The surface this antibody Fv covers is a patch of helices and adjoining loops on a DNA-binding transcriptional regulator from Eubacterium aggregans, of the XRE helix-turn-helix family. The sequence shown may be just one domain of that protein.

Target: MNSRIKEIRKSLNMTQDEFGKKIGVARNSVASYEIGRRTPTEAIILSICREFRVNEEWFRTGAGDMFIAMNEDEEIAAFCGDLCAGSDPLIAKIVLYYARLSDEDKAFVRRMIEDLGHLVQ

Starting Fv: VH: EVQLEESGPELVKPGASVKISCKASGYTITDYPMNWLRQKPGQGLEWIGWVKEDYTAYNEKFKDKATLTADTSSSIVYMHLSSLTSDDNAVYFCTRFDFGIGLDYWGEGTLLTVSS VL: DILMTQTPLSLPVSLGDQASISCRSSQSLLDDKGNNYLEWYLQKPGQSPTLLIYKGSNRFSGVPDRFSGSGSGTDFTLKISRVEAEDLGVYYCFQGYSDDLTFGAGTKLEVK

Predicted structure:
């Protein structure tokens, strides 16, 4: 379990200080967990799993995947958050343009996209 | 046999820095944290921090005073102490921490004297 | 930080007497597996400290059986059944439970 804390942190490209701040522990605590000097409490284990979407069974036993997969709604929410942060200004403009269309024009654009999807299948 | 050999006594001027070494032999230093402690004349033991490879932990009191590093290829641990004053006059110990036991092997201590 | 309080700070004894040293921590040192992360160290005059007791009650290799540790959680005791001249020095309790390692202030065991 303790060595998997480092795997999580490195997978997320986080420092020990950043990781500790997310779960409410000091940097020294994160260092102690990763080298096996201390074992996290149940509260800390659950906090890690919640904050970083870690598979609890994997964290405790090594079985399964490290992270819990996002469903489609969660993927969309993450993508929209990235757009608001400025990740792809062109796509953000396209989304805004579509949002400002009349209902009739939106319906037309949706039909075009569906038709294109059939052509590429 | 596990042995921890500290560098010899240091005499320095106020405001200077010093780097104290602890050479480990008889074990693989990447397996155990190396701790540094301070003991002022006639006083008790204070924990400064520990280092294991690139992992460090510090007593908040010393976080701006001490920097711990390890050279695993030479099996030497270093403690750098900055901005020295007479308050830093002490013996400094390195000691190995075995998680299942405790501080099981100790250096002989390094006397640091900051002349005022 | 876990505060470690030792009593007494000075313990004069006659050789052959029993000695008893108390250590109290501000927080429990007991983990969920039943281990107490409390250690006892002896520092003889002019020497480095040496480990005597770990996990509250286990004698370290080479430590005479006249040394015994007891207690759990926040209250710990070191006993020496018959004090010998080689036992004189300063005794420290130490906690390795938290991230910030702390020692007690020490108990000086000395001849009356």
């Amino acid at each position: 379990m303790n060595s998997r804390i480092k795997e999580i942190r490195k997978s997320l490209n986080m420092t020990q200080d950043e990781f500790g701040k997310k779960i409410g522990v000091a940097r020294n605590s994160v260092a102690s967990y990763e080298i096996g000097r201390r074992t996290p409490t149940e509260a800390i284990i659950l906090s890690i799993c919640r904050e970083f979407r870690v598979n609890e069974e994997w964290f405790r036993t090594g079985a399964g995947d490290m992270f819990i997969a996002m469903n489609e709604d969660e993927e969309i929410a993450a993508f929209c958050g990235d757009l608001c942060a400025g990740s792809d200004p062109l796509i953000a403009k396209i989304v805004l343009y579509y949002a400002r269309l009349s209902d009739e024009d939106k319906a037309f654009v949706r039909r075009m996209i569906e038709d294109l999807g059939h052509l590429v299948q | 046999e596990v042995q921890l050999e500290e560098s010899g006594p240091e005499l320095v001027k106020p405001g200077a820095s010093v780097k104290i070494s602890c050479k480990a032999s008889g074990y693989t230093i990447t397996d155990y944290p190396m701790n540094w402690l301070r003991q002022k004349p006639g006083q008790g033991l204070e924990w400064i921090g520990w280092v294991k490879e690139d992992y460090t932990a510090y007593n908040e009191k010393f976080k701006d005073k001490a920097t711990l590093t390890a050279d695993t290829s030479s099996s030497i641990v270093y403690m750098h102490l900055s901005s020295l004053t007479s308050d830093d006059n002490a013996v400094y110990f390195c000691t190995r921490f075995d998680f299942g036991i405790g501080l099981d092997y100790w250096g002989e201590g390094t006397l640091l004297t900051v002349s005022s | 930080d876990i505060l470690m309080t030792q009593t007494p700070l000075s313990l004069p004894v006659s050789l052959g007497d029993q000695a008893s040293i108390s250590c109290r921590s501000s927080q429990s040192l007991l983990d969920d597996k039943g281990n107490n992360y409390l250690e006892w160290y002896l520092q003889k005059p002019g020497q480095s400290p040496t480990l005597l007791i770990y996990k509250g009650s286990n004698r370290f290799s080479g430590v005479p059986d006249r040394f015994s540790g007891s207690g759990s959680g926040t209250d710990f005791t070191l006993k020496i059944s018959r004090v010998e001249a080689e036992d004189l020095g300063v005794y420290y309790c130490f906690q390795g439970y938290s991230d910030d390692l702390t020692f007690g202030a020490g108990t000086k065991l000395e001849v009356k």

Every structure and outcome here comes from computation, and no binding has been measured. Numbering runs sequentially along each chain. Binder residues are marked VH or VL, and unmarked residues belong to the target. Each mutant is made from, and compared with, the best design so far, called the baseline.

We begin in CDR-L3, with threonine in place of VL Gly96, whose backbone hydrogen-bonds to Arg37. The predicted effect is positive, and this mutant becomes the baseline. The backbone bond persists, while VH Phe97 loses its contact with Arg37. These contacts do not explain the gain, though threonine may make the loop less flexible than glycine does.

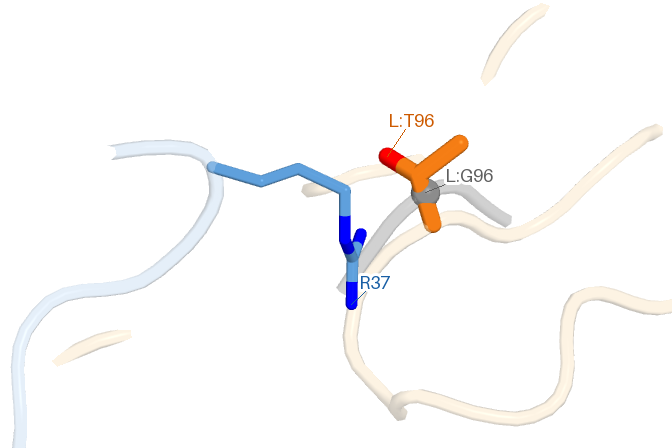
Threonine in place of VL Gly96 beside Arg37, with the old side chain gray, the new one orange and target residues blue. Only one of the repeated predictions is pictured each time, with dashes for its possible hydrogen bonds; the text follows the consensus of the predictions, so the two can differ.

Next comes tyrosine in place of VL Asp100, which in this baseline only grazes Asn28. The predicted effect is strongly negative, so aspartate stays. The mutant cannot be placed reliably on the target, leaving no contacts to interpret. A large ring may be hard to accommodate in these particular surroundings.

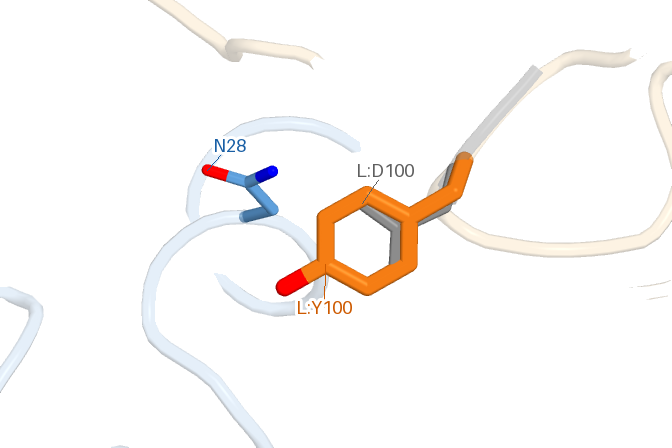
Tyrosine in place of VL Asp100, shown with Asn28.

In CDR-H2, consider phenylalanine in place of VH Tyr58, which hydrogen-bonds to Asn28 through its backbone. The predicted effect is neutral, and the baseline stands. That bond survives, VH Phe97 regains Arg37, and VL Asp99 adds a backbone bond to Asn28. The tyrosine hydroxyl appears dispensable, as we might expect when the main chain makes the contact.

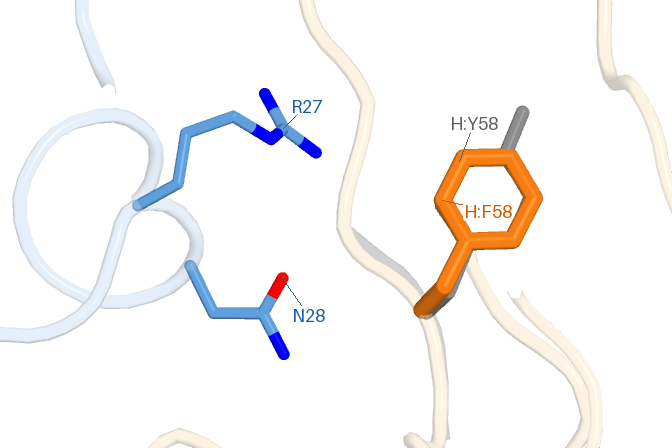
Phenylalanine in place of VH Tyr58, near Arg27 and Asn28.

Now take serine in place of both VH Pro33 and VH Lys52, proline in place of VL Asp99, and asparagine in place of VL Leu101. VH Pro33 brushes Ile35, VH Lys52 rests against it, and VL Leu101 brushes Arg37. VL Asp99 contacts Asn28, hydrogen-bonds to Ser29 and Ser32, and forms salt bridges with Arg37 and Arg38.

Together they have a negative predicted effect and are dropped. The binder shifts, and VH Tyr55 lets go of Lys6 and Gln16. VL Asn101 hydrogen-bonds to Arg37, but the serines make only glancing contacts and VL Pro99 merely skims Asn28. Losing the aspartate's polar network is a plausible cause, though no mutation is isolated.

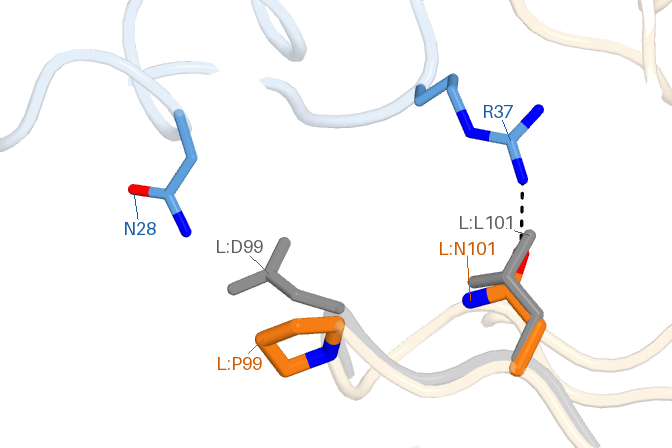
Proline in place of VL Asp99 and asparagine in place of VL Leu101, near Asn28 and Arg37, with the old binder overlaid on the new pose.

Another mutant pairs asparagine in place of VH Tyr55 with phenylalanine in place of VL Leu101. The tyrosine hydrogen-bonds to Lys6 and Glu34 and lies against Gln16, Ala31 and Ile35; the leucine hardly reaches Arg37. Here the predicted effect is positive, and both mutations enter the baseline.

VH Asn55 hydrogen-bonds to Gln16 and still touches Ile35, while neighboring VH Asp54 gains a salt bridge with Lys6. VL Phe101 and VH Phe97 both settle against Arg37. Aromatic faces suit arginine's flat, charged end, and the smaller asparagine may let VH Asp54 approach Lys6. Either change could be responsible.

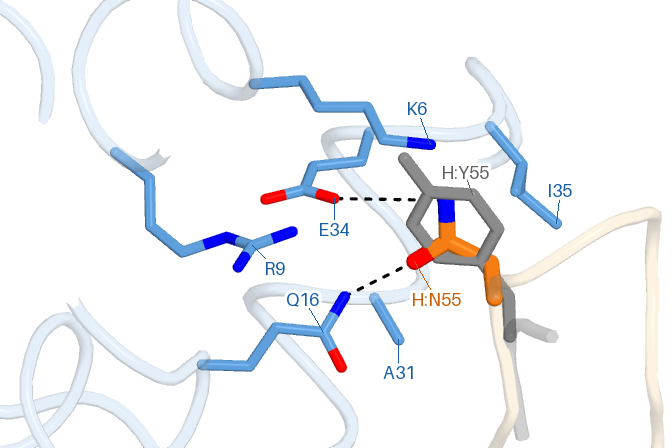
Asparagine in place of VH Tyr55, among Lys6, Gln16, Ala31, Glu34 and Ile35.

We turn to leucine in place of VH Thr56 and proline in place of VL Ser98. The threonine hydrogen-bonds to Arg27 through both backbone and side chain, and the serine's backbone bonds to Arg37. The predicted effect is negligible, so neither is adopted. VH Leu56 keeps only the backbone bond, VL Pro98 makes backbone bonds to Arg37 and Arg38, and VL Tyr97 leans onto Arg38. Gains and losses may cancel, or these side chains may matter little.

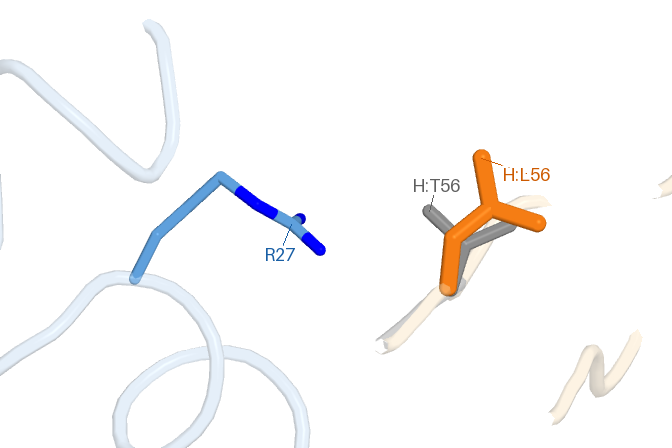
Leucine in place of VH Thr56, beside Arg27.

The next combination is tyrosine in place of VH Asn55, serine in place of VH Tyr58, leucine in place of VH Phe97, and histidine in place of VL Asp100. In that order, the old residues contact Gln16 and Ile35, bond to Asn28 by the backbone, lie against Arg37, and hydrogen-bond to Asn28. The predicted effect is large and negative, and the baseline is unchanged. No dependable arrangement of the complex emerges, so we cannot assign blame.

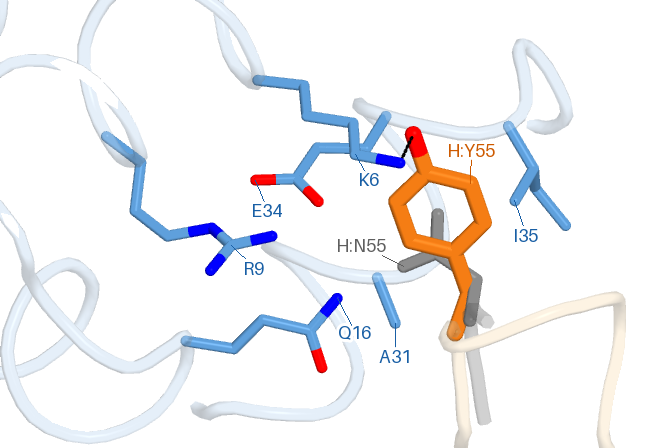
Tyrosine in place of VH Asn55, shown with Lys6, Gln16, Ala31, Glu34 and Ile35.

What about leucine alone in place of VL Phe101, the ring resting on Arg37? This reversion has a negative predicted effect, so phenylalanine remains. Leucine scarcely meets Arg37, and VH Phe97 loses it too, although VH Pro33 moves against Ile35. With the position isolated, we can credit the phenylalanine, probably because its broad face supports the arginine better.

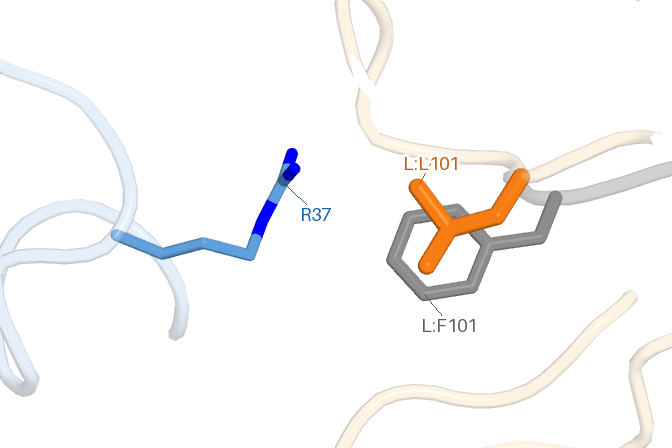
Leucine in place of VL Phe101, next to Arg37.

Now combine phenylalanine in place of VH Tyr58, glutamate in place of VH Phe97, isoleucine in place of VH Phe99, and tyrosine in place of VL Asp100. VH Tyr58 and VL Asp100 bond to Asn28. Both old phenylalanines, in CDR-H3, touch Arg37, and VH Phe99 also covers Ile35 and Gly36. The set's predicted effect is positive, and it becomes the baseline.

VH Glu97 forms a salt bridge with Arg37, flanked by VH Ile99 and VH Trp50. VL Asp99 gives up its bridge to Arg37, and the backbones of VL Thr96 and VL Ser98 switch to Arg38. VH Phe58 keeps its backbone bond, and VL Tyr100 lies against Asn28. Giving each arginine its own acidic partner may explain the gain, but this is untested in isolation. Notice that VL Tyr100 fared badly on an earlier baseline: a mutation's effect depends on its context.

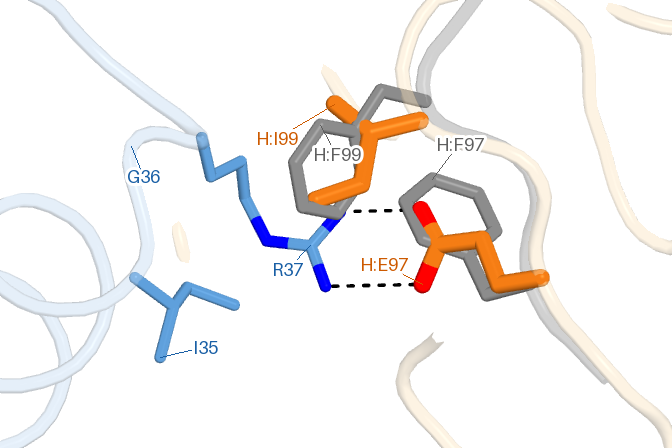
Isoleucine in place of VH Phe99 and glutamate in place of VH Phe97, with Ile35, Gly36 and Arg37.

Back in CDR-H2, we try tyrosine in place of VH Lys52, which touches Ile35, and lysine in place of VH Asp54, the salt-bridge partner of Lys6. A strongly negative predicted effect rules the pair out. VH Tyr52 still meets Ile35, but VH Lys54 finds no lasting partner. VH Thr56 loses its side-chain bond to Arg27, and VL Asp99 fits less closely against Arg38. Repulsion from Lys6 and nearby Lys10 is a likely cause, though the bulky tyrosine may contribute.

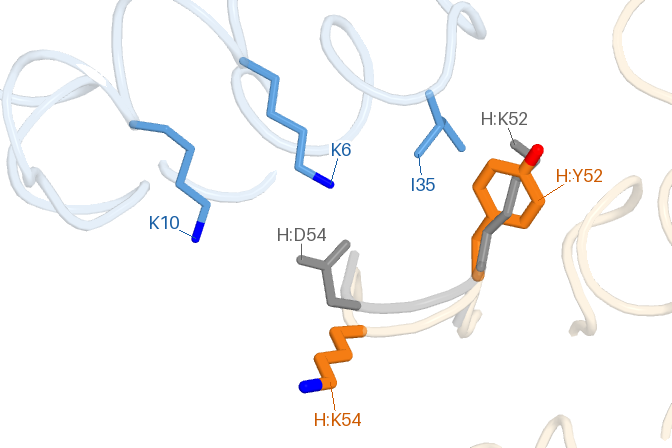
Tyrosine in place of VH Lys52 and lysine in place of VH Asp54, near Lys6, Lys10 and Ile35.

In CDR-L3, take glutamate in place of VL Asp99 and asparagine in place of VL Tyr100. The aspartate bonds to Asn28, Ser29, Ser32 and Arg38, and the tyrosine rests on Asn28. The predicted effect is negative, and the baseline holds. The longer glutamate retains most contacts, including the salt bridge, but misses the hydrogen bond to Ser29. VL Asn100 has no consistent contact. Either loss could matter.

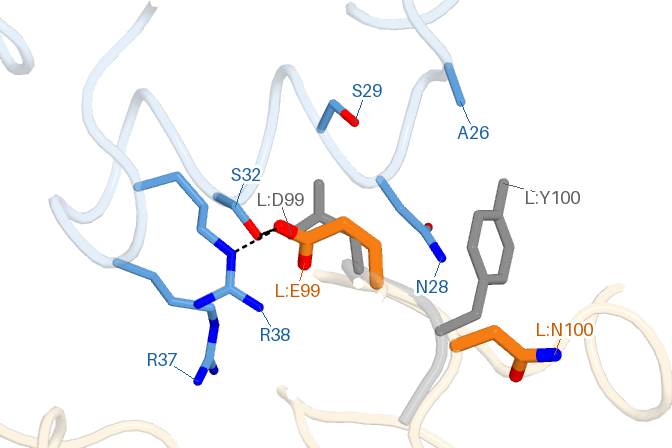
Glutamate in place of VL Asp99 and asparagine in place of VL Tyr100, with Asn28, Ser29, Ser32 and Arg38.

Threonine in place of VL Asp99 alters that same network by itself. Its predicted effect is negative, so it is discarded. Threonine stays against Asn28 and Ser29 but loses the serine hydrogen bonds and the Arg38 salt bridge, and VL Ser98 also releases Arg38. New contacts, VH Asn55 with Glu34 and VL Tyr37 with Arg38, do not compensate. A short carboxylate seems best suited to reaching the serines and arginine together.

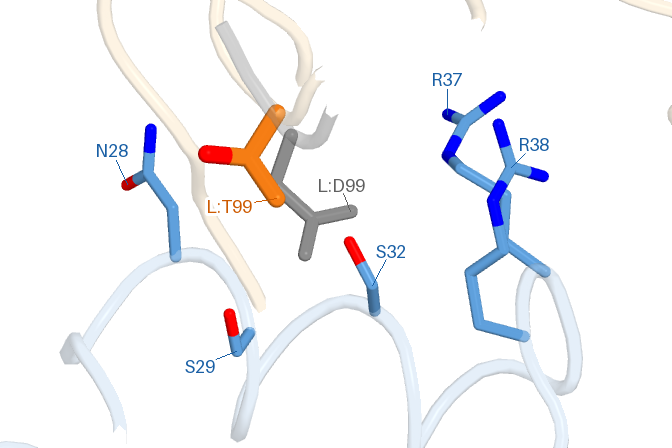
Threonine in place of VL Asp99, among Asn28, Ser29, Ser32, Arg37 and Arg38.

With tyrosine in place of VH Phe58, whose backbone bonds to Asn28, the predicted effect is neutral. The baseline keeps phenylalanine. The bond is unchanged, again suggesting that either ring serves.

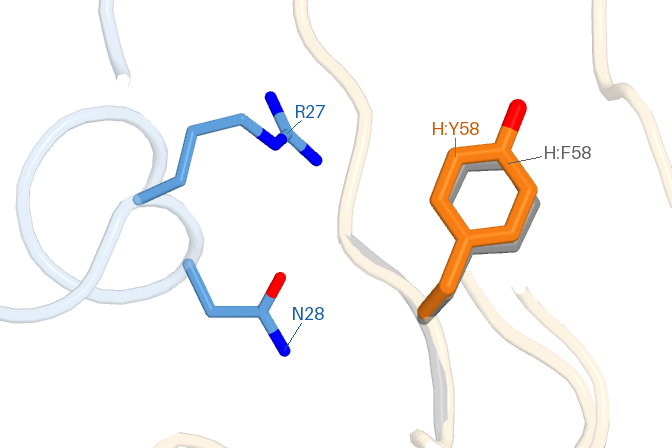
Tyrosine in place of VH Phe58, beside Arg27 and Asn28.

A further mutant has tyrosine in place of VH Phe58, leucine in place of VH Ile99, alanine in place of VL Gly56, and serine in place of VL Tyr100. The old residues at VH 58 and VL 100 contact Asn28, VH Ile99 touches Arg37, and VL Gly56, in CDR-L2, has no regular target contact. The combined predicted effect is negative, and none is kept. VH Tyr58 and VH Leu99 preserve their contacts and VL Ala56 gains none, while VL Ser100 loses Asn28. That loss is the visible suspect, as it was one suspect with VL Asn100, but neither mutant isolates it.

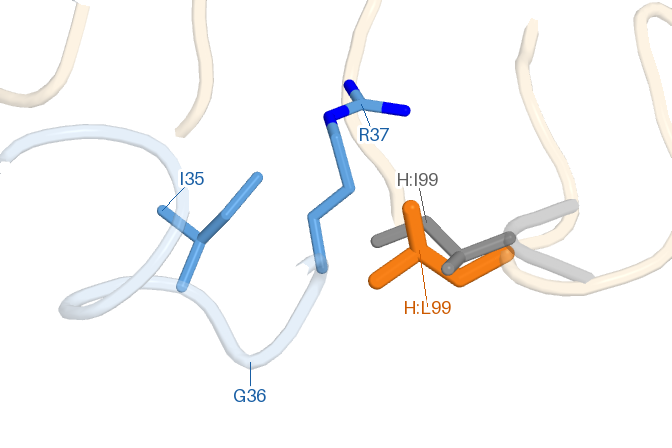
Leucine in place of VH Ile99, near Ile35, Gly36 and Arg37.

Consider alanine in place of VH Pro33, a CDR-H1 residue skimming Ile35 and Arg37, with phenylalanine in place of VL Ser98, whose backbone bonds to Arg38. The predicted effect is sharply negative, and the baseline stays. Neither new residue maintains a target contact. VL Thr96 loses Arg38, and VL Asp99 loses its bond to Ser32 and its close fit with Ser29. The bulky ring may displace CDR-L3, or removing proline may loosen CDR-H1.

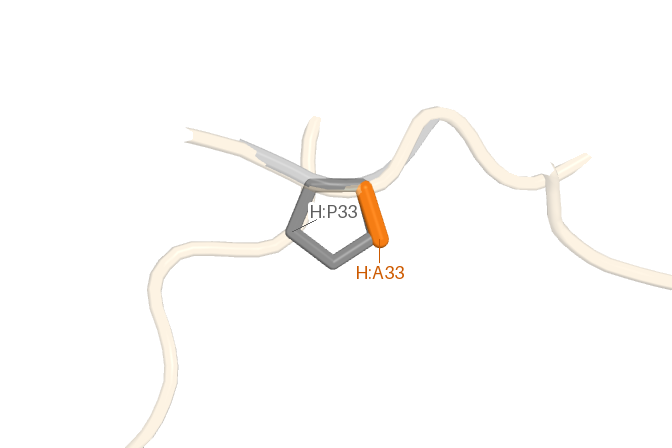
Alanine in place of VH Pro33, with the old binder overlaid on the new pose and no target residue near enough to draw.

The best design overall carries VH Asn55, Phe58, Glu97 and Ile99, together with VL Thr96, Tyr100 and Phe101. It is predicted to be far better than the starting Fv, and its interface is modelled with confidence.

Final Fv: VH: EVQLEESGPELVKPGASVKISCKASGYTITDYPMNWLRQKPGQGLEWIGWVKEDNTAFNEKFKDKATLTADTSSSIVYMHLSSLTSDDNAVYFCTREDIGIGLDYWGEGTLLTVSS VL: DILMTQTPLSLPVSLGDQASISCRSSQSLLDDKGNNYLEWYLQKPGQSPTLLIYKGSNRFSGVPDRFSGSGSGTDFTLKISRVEAEDLGVYYCFQTYSDYFTFGAGTKLEVK

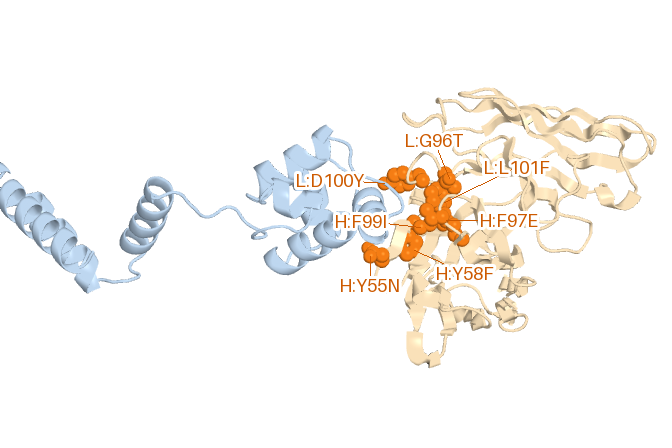
The final complex, with the target pale blue, the binder pale orange, and side chains that differ from the start as orange spheres.

For this target, the predictions favor acidic partners for its exposed positive charges: VH Asp54 for Lys6, VH Glu97 for Arg37, and VL Asp99 for Arg38, where aspartate also reaches Ser29 and Ser32. They favor nonpolar support around Arg37, most clearly an aromatic ring at VL 101, alongside VH Trp50 and VH Ile99. VH Trp50, VH Lys52 and VH Asn55 cover Ile35, with the small polar asparagine also bonding to Gln16. Threonine is preferred to glycine at VL 96, and tyrosine at VL 100 suits Asn28 in the final setting, though it failed earlier.

Backbone bonds from VH 56 to Arg27, VH 58 to Asn28, and VL 96 through 98 to Arg38 complete the interface, and these tolerate some side-chain changes. The predictions argue against replacing VL Asp99 or returning VL 101 to leucine. Less certainly, since these mutations came with others, they argue against a positive charge facing Lys6, a bulky ring at VL 98, and a small polar residue in place of VL Tyr100.